# Tuning a nanobody against a ribonucleoside-diphosphate reductase

An aspartate sits in a helix of the target, one turn from an arginine, placing opposite charges side by side in a site otherwise rich in small and hydrophobic residues. The target is a ribonucleoside-diphosphate reductase from Micromonosporaceae, possibly just one domain of it, and the binder is a 118-residue nanobody. All structures and binding effects here are computed by a model, not measured.

Target sequence: MKIAESAVIRAVPRMRAGYTMEVRLGAETATLTAGALPDGRLGEVALRSGKHGSTLAGLTDAFSTAVTVALGHGAPLGVIAEELRGARFAPSGHTDDHEIATTSSVVDYVARRLTADFPLD

Starting nanobody: EVQLVESGGGLVQAGGSLRLSCAASGSTSSSYTMRWYRQAPGKQRELVASIRSDGITLYVDSVKGRFTISRDNAENTLYLQMNSLKPEDTAVYYCWDNRDIDLKPIYWGQGTQVTVSS

A model of the two together, with the target as the first chain:
Amino acid sequence: MKIAESAVIRAVPRMRAGYTMEVRLGAETATLTAGALPDGRLGEVALRSGKHGSTLAGLTDAFSTAVTVALGHGAPLGVIAEELRGARFAPSGHTDDHEIATTSSVVDYVARRLTADFPLD
Amino acid sequence: EVQLVESGGGLVQAGGSLRLSCAASGSTSSSYTMRWYRQAPGKQRELVASIRSDGITLYVDSVKGRFTISRDNAENTLYLQMNSLKPEDTAVYYCWDNRDIDLKPIYWGQGTQVTVSS
Repeated sequence: MKIAESAVIRAVPRMRAGYTMEVRLGAETATLTAGALPDGRLGEVALRSGKHGSTLAGLTDAFSTAVTVALGHGAPLGVIAEELRGARFAPSGHTDDHEIATTSSVVDYVARRLTADFPLD
Repeated sequence: EVQLVESGGGLVQAGGSLRLSCAASGSTSSSYTMRWYRQAPGKQRELVASIRSDGITLYVDSVKGRFTISRDNAENTLYLQMNSLKPEDTAVYYCWDNRDIDLKPIYWGQGTQVTVSS
């Protein structure tokens, strides 16, 4: 029996609702994968940035895990995002996302991108 | 001030199709994310589909493959093509419009009734 959506660590099938996108933030590139639950609420986040093995890569992996676990336990996206908005650290500055032209950090960017894209609760 | 007006609702037999429209007026700025929600009797309002200004779409599982969300940015108009309609799709359908990435202001339409008979 195949456990859908949980083949390895609750992996999201390629055809689930959601997206993968790339964004430039200052000198760095980040990849954001956001997976929706059947009702359209955000259920899974994978933010990747930085060179493999770097601090940025490690922290974005940890961030992704923590947010995904929180969502799985029922934390409202709006509450999570409000705590993350305004985080300030490099990379920051101009982005190539025309709707979010500047950001104070990759975490600030993701908080704003996700609250625009998914129902808050 | 932006006003949203839905149209295209009505009574249709199961298996049929309807096309909903939502026209936005009162603003020269483009919408960011636009969405359709619906509310069936006795149920909470729920997301149906969402579309970003860059065309990325999101559908809830219950409508995926049957409904298509689209938008015309030049006309400030949002559409929902509903095919293979089922009685379970009976609801008031609402247009939702986001004019700021930070979710202010958000606008709701007044809703249009869709009734699917068996």

Numbering runs sequentially along each chain, without an antibody numbering scheme. Each trial mutates the parent sequence, meaning the best design so far. Mutated residues always belong to the binder, and CDR1, CDR2 and CDR3 are its antigen-binding loops.

## 1. Thr33→Ile and Arg52→Lys

With Thr33→Ile and Arg52→Lys, the binder may well bind far less avidly, according to the prediction. In the parent, Thr33 of CDR1 only grazes the target's Ala116 and Asp117. Arg52 of CDR2 forms a salt bridge with that aspartate and lies against the target's Arg113 despite their like charges. The variant has no reliable modelled pose, so its contacts cannot tell us which mutation is responsible.

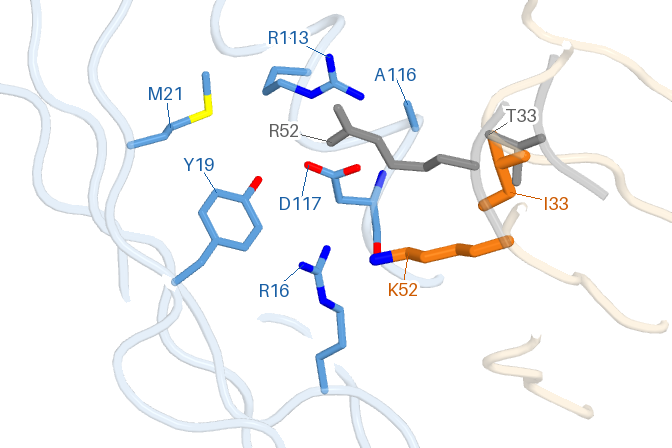
Thr33→Ile and Arg52→Lys near target Arg113, Ala116 and Asp117, with old side chains gray, new ones orange and target residues blue. Dashes in these pictures mark polar contacts in a single prediction; the description keeps to bonds found in a majority of the models.

## 2. Thr33→Val and Asn98→Leu

In silico, Thr33→Val with Asn98→Leu should raise affinity. Thr33 and CDR3's Asn98 make only glancing contact with the target's Ala116, whereas Val33 and Leu98 both pack against it. An alanine's methyl group offers no hydrogen bond, so nonpolar neighbours plausibly suit it better. The credit belongs to the pair, and both mutations enter the parent sequence.

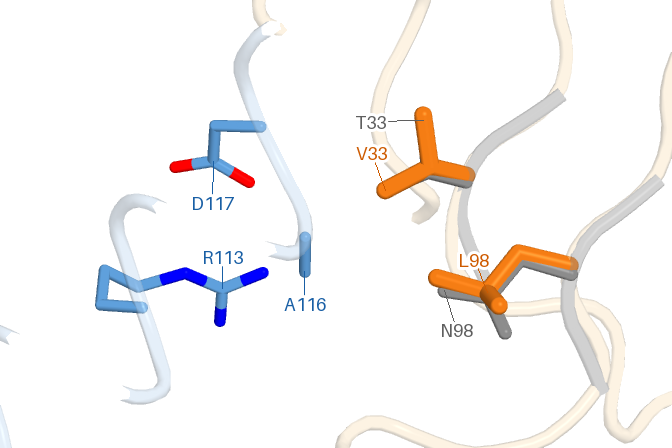
Thr33→Val and Asn98→Leu beside target Arg113, Ala116 and Asp117.

## 3. Arg52→Gln and Leu58→Gln

Arg52→Gln and Leu58→Gln, when placed in the parent sequence, shift predicted binding sharply for the worse. Leu58 of CDR2 normally rests on the target's Ala17, Gly40 and Phe118. Glutamine makes that position polar, while at 52 it removes the charge that pairs with Asp117. Either could explain why the model cannot place this variant with confidence.

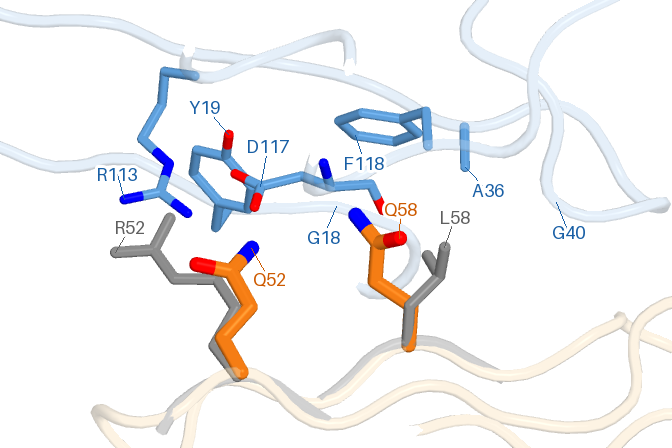
Arg52→Gln and Leu58→Gln with target Tyr19, Gly40, Arg113, Asp117 and Phe118.

## 4. Arg52→Tyr and Leu58→Phe

With Arg52→Tyr and Leu58→Phe, the binder is expected to bind much less avidly. No dependable pose emerges. Phenylalanine keeps position 58 hydrophobic but adds bulk, and tyrosine cannot form a salt bridge with the target's Asp117. The two effects cannot be separated.

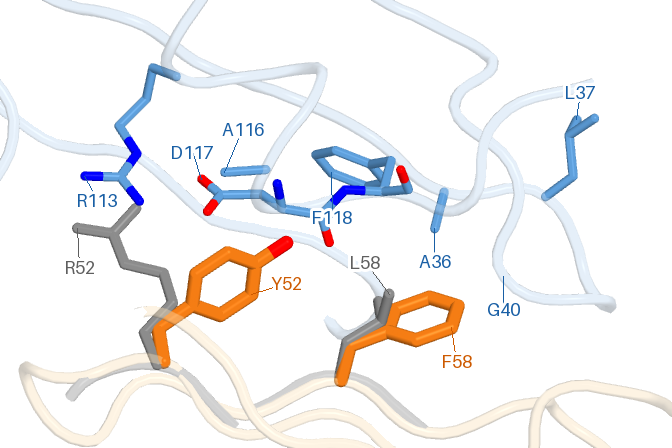
Arg52→Tyr and Leu58→Phe near target Gly40, Arg113, Asp117 and Phe118.

## 5. Val33→Asp and Asp102→Ser

In silico, Val33→Asp with Asp102→Ser should lower affinity greatly. The parent's Asp102, in CDR3, forms salt bridges with the target's Arg85 and Arg112, which neutral serine cannot do. Asp33 meanwhile puts a charge where valine covered Ala116, near the acidic Asp117. Both are plausible costs, but the pose is too uncertain to check.

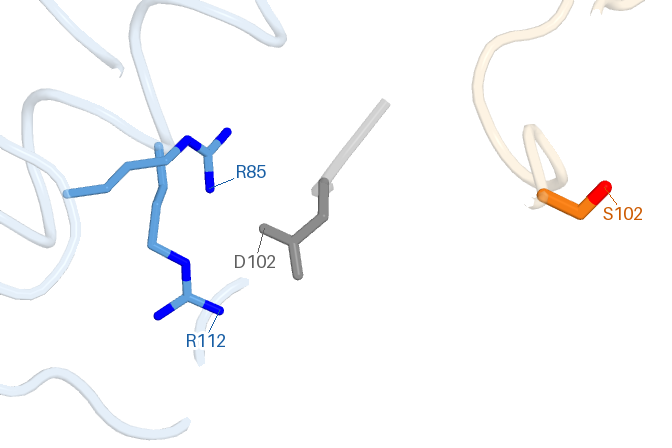
Asp102→Ser beside target Arg85 and Arg112.

## 6. Val33→Ile

Val33→Ile, when placed in the parent sequence, shifts predicted binding unfavorably. Isoleucine keeps the contact with the target's Ala116 and also reaches Asp117, while the binder's Tyr32 gains a hydrogen bond to Arg113 and contact with Ala116. However, the binder's Arg52 no longer packs on Asp117, Asp102 loses its salt bridge to Arg85, and Leu103 leaves Thr115. One extra carbon appears to nudge the whole interface, so new local contacts come at a price elsewhere. Valine stays.

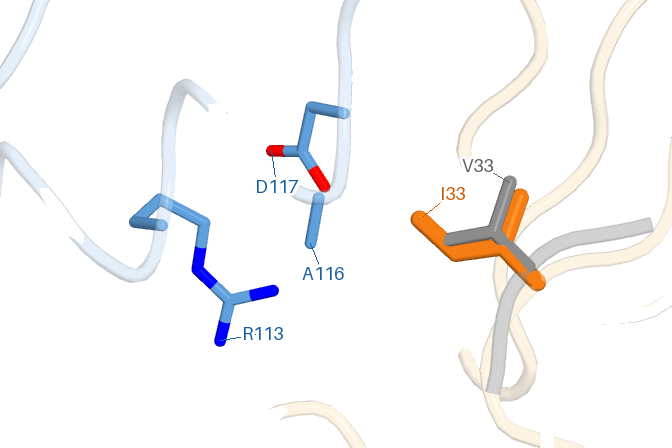
Val33→Ile with target Arg113, Ala116 and Asp117.

## 7. Arg35→Tyr and Ile101→Val

With Arg35→Tyr and Ile101→Val, modelled binding is far weaker. The parent's Arg35, in CDR1, hydrogen-bonds to the backbone of the target's Ala116 and lies against Pro119. Ile101, in CDR3, packs on the target's Ile100 and Ala116. A rigid tyrosine may miss that backbone, and valine offers less packing surface, though without a credible pose both ideas remain conjecture.

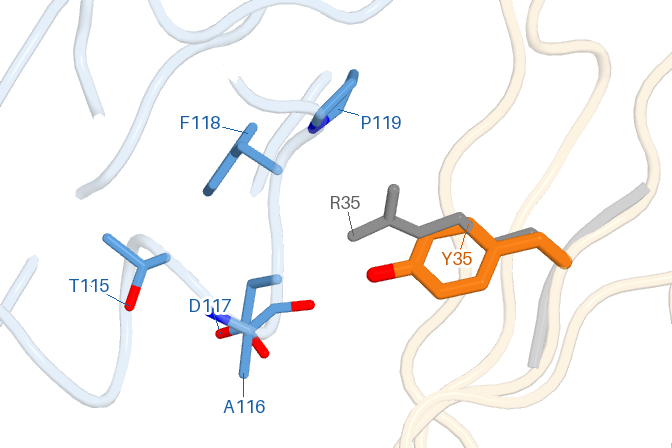
Arg35→Tyr near the target stretch from Thr115 to Pro119.

## 8. Val33→Tyr and Arg52→Glu

In silico, Val33→Tyr with Arg52→Glu should lower affinity sharply. The model finds no convincing arrangement. Glutamate could in principle pair with the target's Arg113, but it would also face the like-charged Asp117. Tyrosine adds a ring where even isoleucine seemed too large.

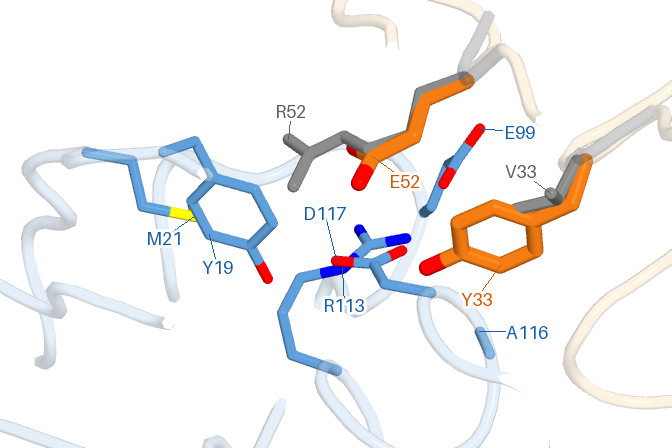
Val33→Tyr and Arg52→Glu with target Tyr19, Arg113, Ala116 and Asp117.

## 9. Arg52→Lys

Arg52→Lys, when placed alone in the parent sequence, shifts predicted binding strongly for the worse. The pose becomes unreliable even though the positive charge remains. Arginine's longer reach and flat guanidinium group probably let it both pair with the target's Asp117 and lie against Arg113, as lysine's compact amine cannot. This mutation could by itself account for trial 1.

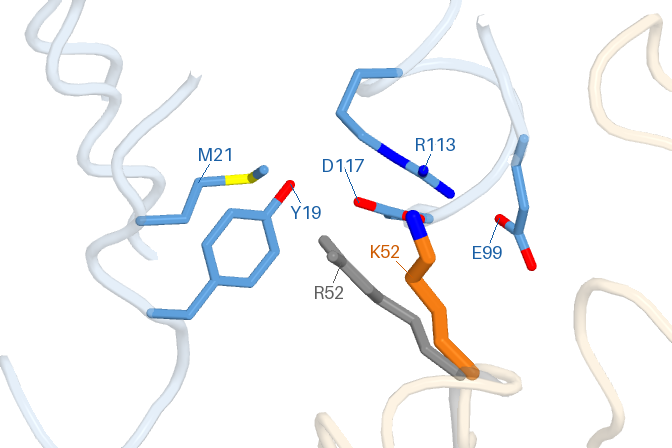
Arg52→Lys near target Tyr19, Met21, Glu99, Arg113 and Asp117.

## 10. Val33→Met and Arg52→Trp

With Val33→Met and Arg52→Trp, the binder may well bind far less avidly, the model suggests. Tryptophan is flat but has no charge to offer the target's Asp117, and methionine is longer than the valine that sits on Ala116. No trustworthy pose is available, and the loss of Arg52 obscures methionine's own effect.

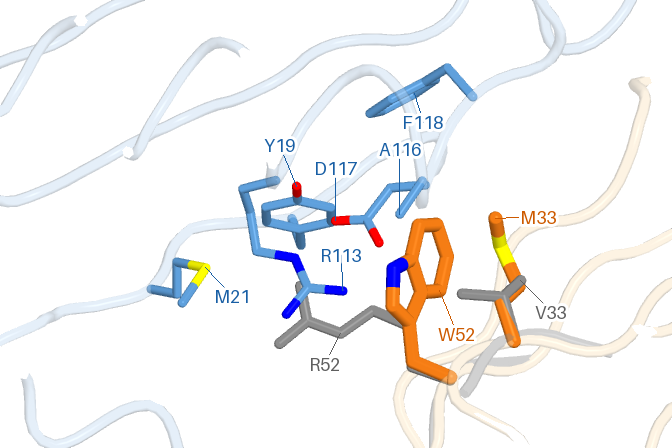
Val33→Met and Arg52→Trp among target Arg113, Ala116, Asp117 and Phe118.

## 11. Arg52→Leu and Leu103→Ile

In silico, Arg52→Leu with Leu103→Ile should lower affinity by a wide margin. The parent's Leu103, in CDR3, rests on the target's Thr115, and isoleucine changes its branching. Leu52 cannot pair with Asp117. The complex is poorly defined, so we learn little about position 103 itself.

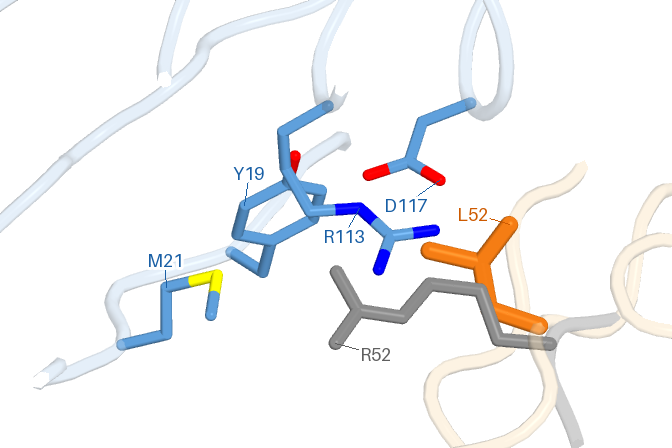
Arg52→Leu beside target Tyr19, Met21, Arg113 and Asp117.

## 12. Tyr32→Ile and Asp102→Trp

Tyr32→Ile and Asp102→Trp, when placed in the parent sequence, make predicted binding much worse. Tyr32 of CDR1 normally leans on the target's Glu99, and tryptophan replaces the acid that engages Arg85 and Arg112. The model settles on no clear pose. As in trial 5, losing Asp102 is a reasonable suspect, but a second mutation prevents a verdict.

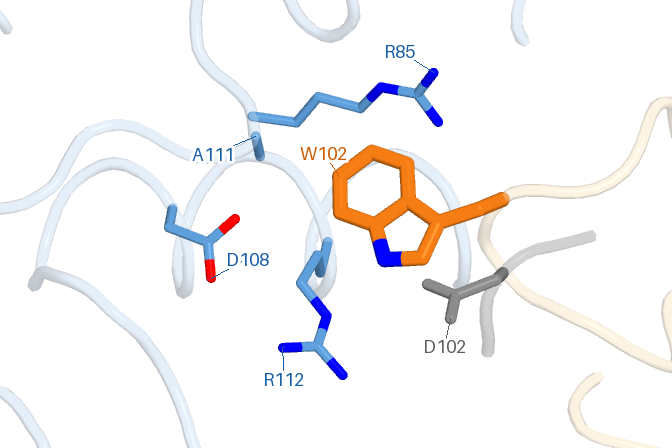
Asp102→Trp with target Arg85, Asp108, Ala111 and Arg112.

## 13. Arg52→Ile

With Arg52→Ile, the binder is predicted to bind far less avidly. This single mutation is enough to leave the pose unresolved. A short hydrocarbon side chain seems a poor partner for the target's Arg113 and Asp117. Together with the lysine result, it suggests that neither hydrophobic packing nor charge alone replaces arginine.

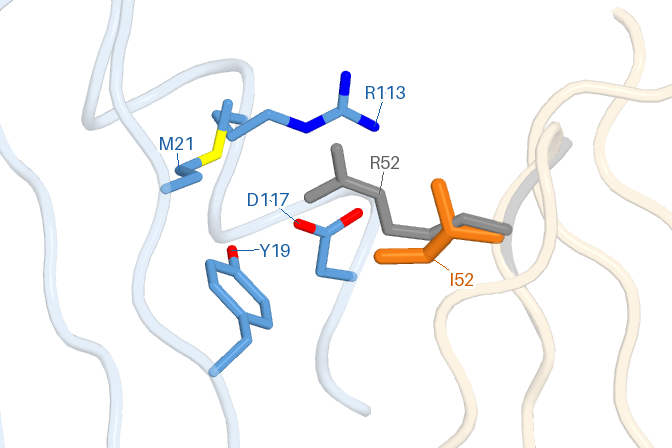
Arg52→Ile near target Tyr19, Met21, Arg113 and Asp117.

## 14. Leu58→Ile

In silico, Leu58→Ile should not appreciably alter affinity. Isoleucine keeps the contact with the target's Phe118 and trades Ala17 and Gly40 for Tyr19. This patch apparently accepts either shape of aliphatic side chain. With no clear gain, leucine stays.

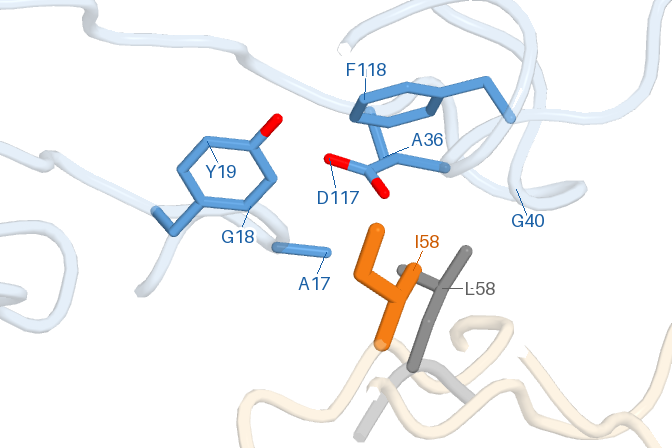
Leu58→Ile among target Ala17, Tyr19, Gly40 and Phe118.

## 15. Ile106→Thr

Ile106→Thr, when placed in the parent sequence, leaves predicted binding about where it was. Neither side chain at this CDR3 position makes lasting contact with the target, which probably explains why the added polarity matters so little. The parent is unchanged.

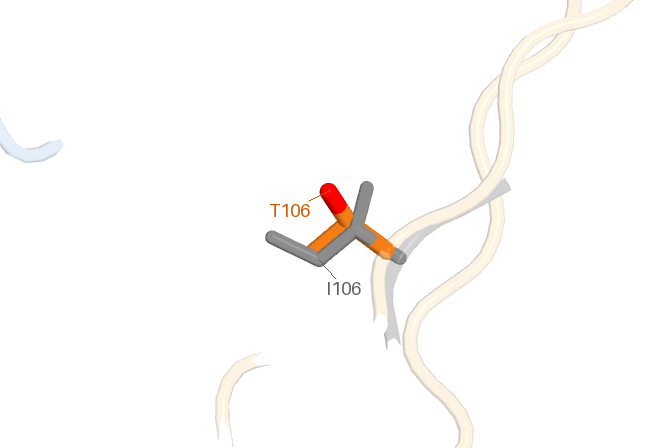
Ile106→Thr, with no target residue close enough to draw.

## 16. Leu58→Asp

With Leu58→Asp, the binder is expected to bind much less avidly. No well-supported pose remains. Aspartate would press a charge against the target's Ala17, Gly40 and Phe118, shedding water without an obvious partner in return. Since isoleucine is tolerated, nonpolar character seems to be what this position needs.

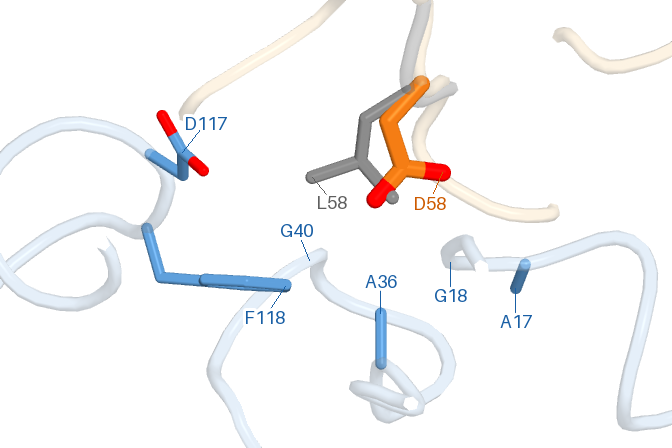
Leu58→Asp with target Ala17, Gly40, Asp117 and Phe118.

## 17. Ser31→Gly

In silico, Ser31→Gly should leave affinity essentially unchanged. This CDR1 position has no persistent target contact before or after, so removing its side chain seems to cost little. The parent keeps serine.

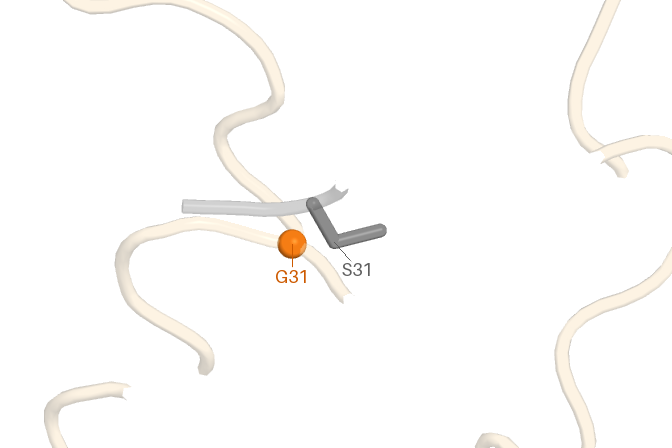
Ser31→Gly, with no target residue near enough to show.

## 18. Pro105→Asp

Pro105→Asp, when placed in the parent sequence, shifts predicted binding favorably. Neither residue touches the target consistently, so contacts do not explain the gain. Replacing proline might let CDR3 settle differently, or the added charge might act at a distance, but both are guesses. Asp105 joins the parent sequence.

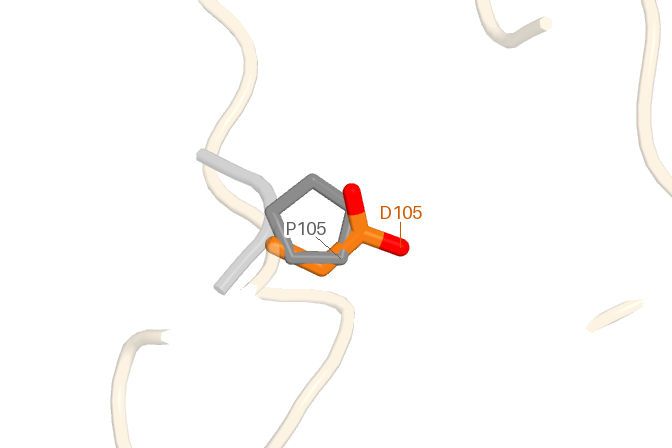
Pro105→Asp, with no target residue within drawing range.

## 19. Tyr32→Arg

With Tyr32→Arg, the binder may well bind much as before, by the model's estimate. Arginine packs on the target's Glu99 as tyrosine does, but no salt bridge appears, and the binder's Leu103 loses contact with Leu120. Placing opposite charges near each other does not guarantee a gain. Tyrosine is retained.

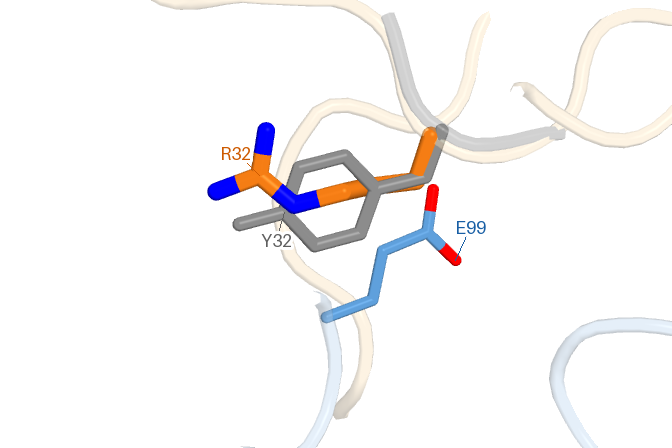
Tyr32→Arg beside target Glu99.

## The resulting design

The best design comes from trial 18 and carries Thr33→Val, Asn98→Leu and Pro105→Asp. Its predicted binding is far better than the starting nanobody's, and its interface is modelled with confidence.

Final nanobody: EVQLVESGGGLVQAGGSLRLSCAASGSTSSSYVMRWYRQAPGKQRELVASIRSDGITLYVDSVKGRFTISRDNAENTLYLQMNSLKPEDTAVYYCWDLRDIDLKDIYWGQGTQVTVSS

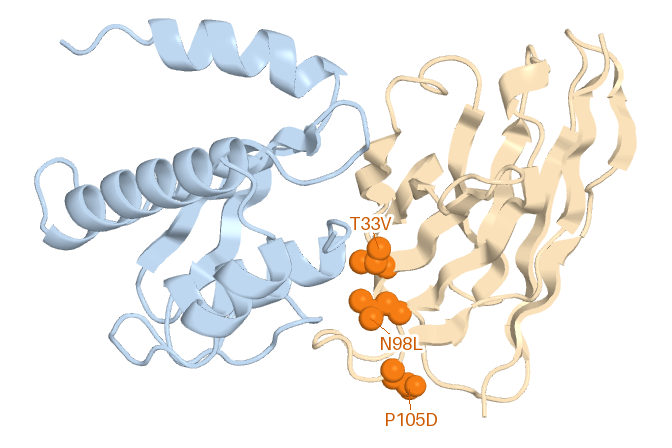
The final complex, with the target pale blue, the binder pale orange and side chains that differ from the start as orange spheres.

## What this target wants from a binder

The predictions most clearly favor arginine at binder position 52, paired with the target's Asp117 and lying against Arg113. Every variant that replaces it fares far worse, even with lysine. They also favor a nonpolar cover over the target's Ala116, supplied by Val33 and Leu98 together, with Ile101 alongside. Position 33 appears to have little spare room. At position 58, leucine or isoleucine suits the patch around the target's Phe118, while aspartate is strongly disfavored.

Two further residues look worth keeping, although they were only changed alongside others. The binder's Asp102 bridges to the target's Arg85 and Arg112, and its Arg35 hydrogen-bonds to the backbone of Ala116 and Phe118. Framework residues Leu47, Val60 and Asp61 also contact the target but remain untested.

Positions 31, 32 and 106 each tolerate the single mutation tried there, and the predictions prefer aspartate to proline at 105 for reasons the contacts do not reveal. Above all, they argue against replacing Arg52, enlarging Val33 or putting an acid at position 58.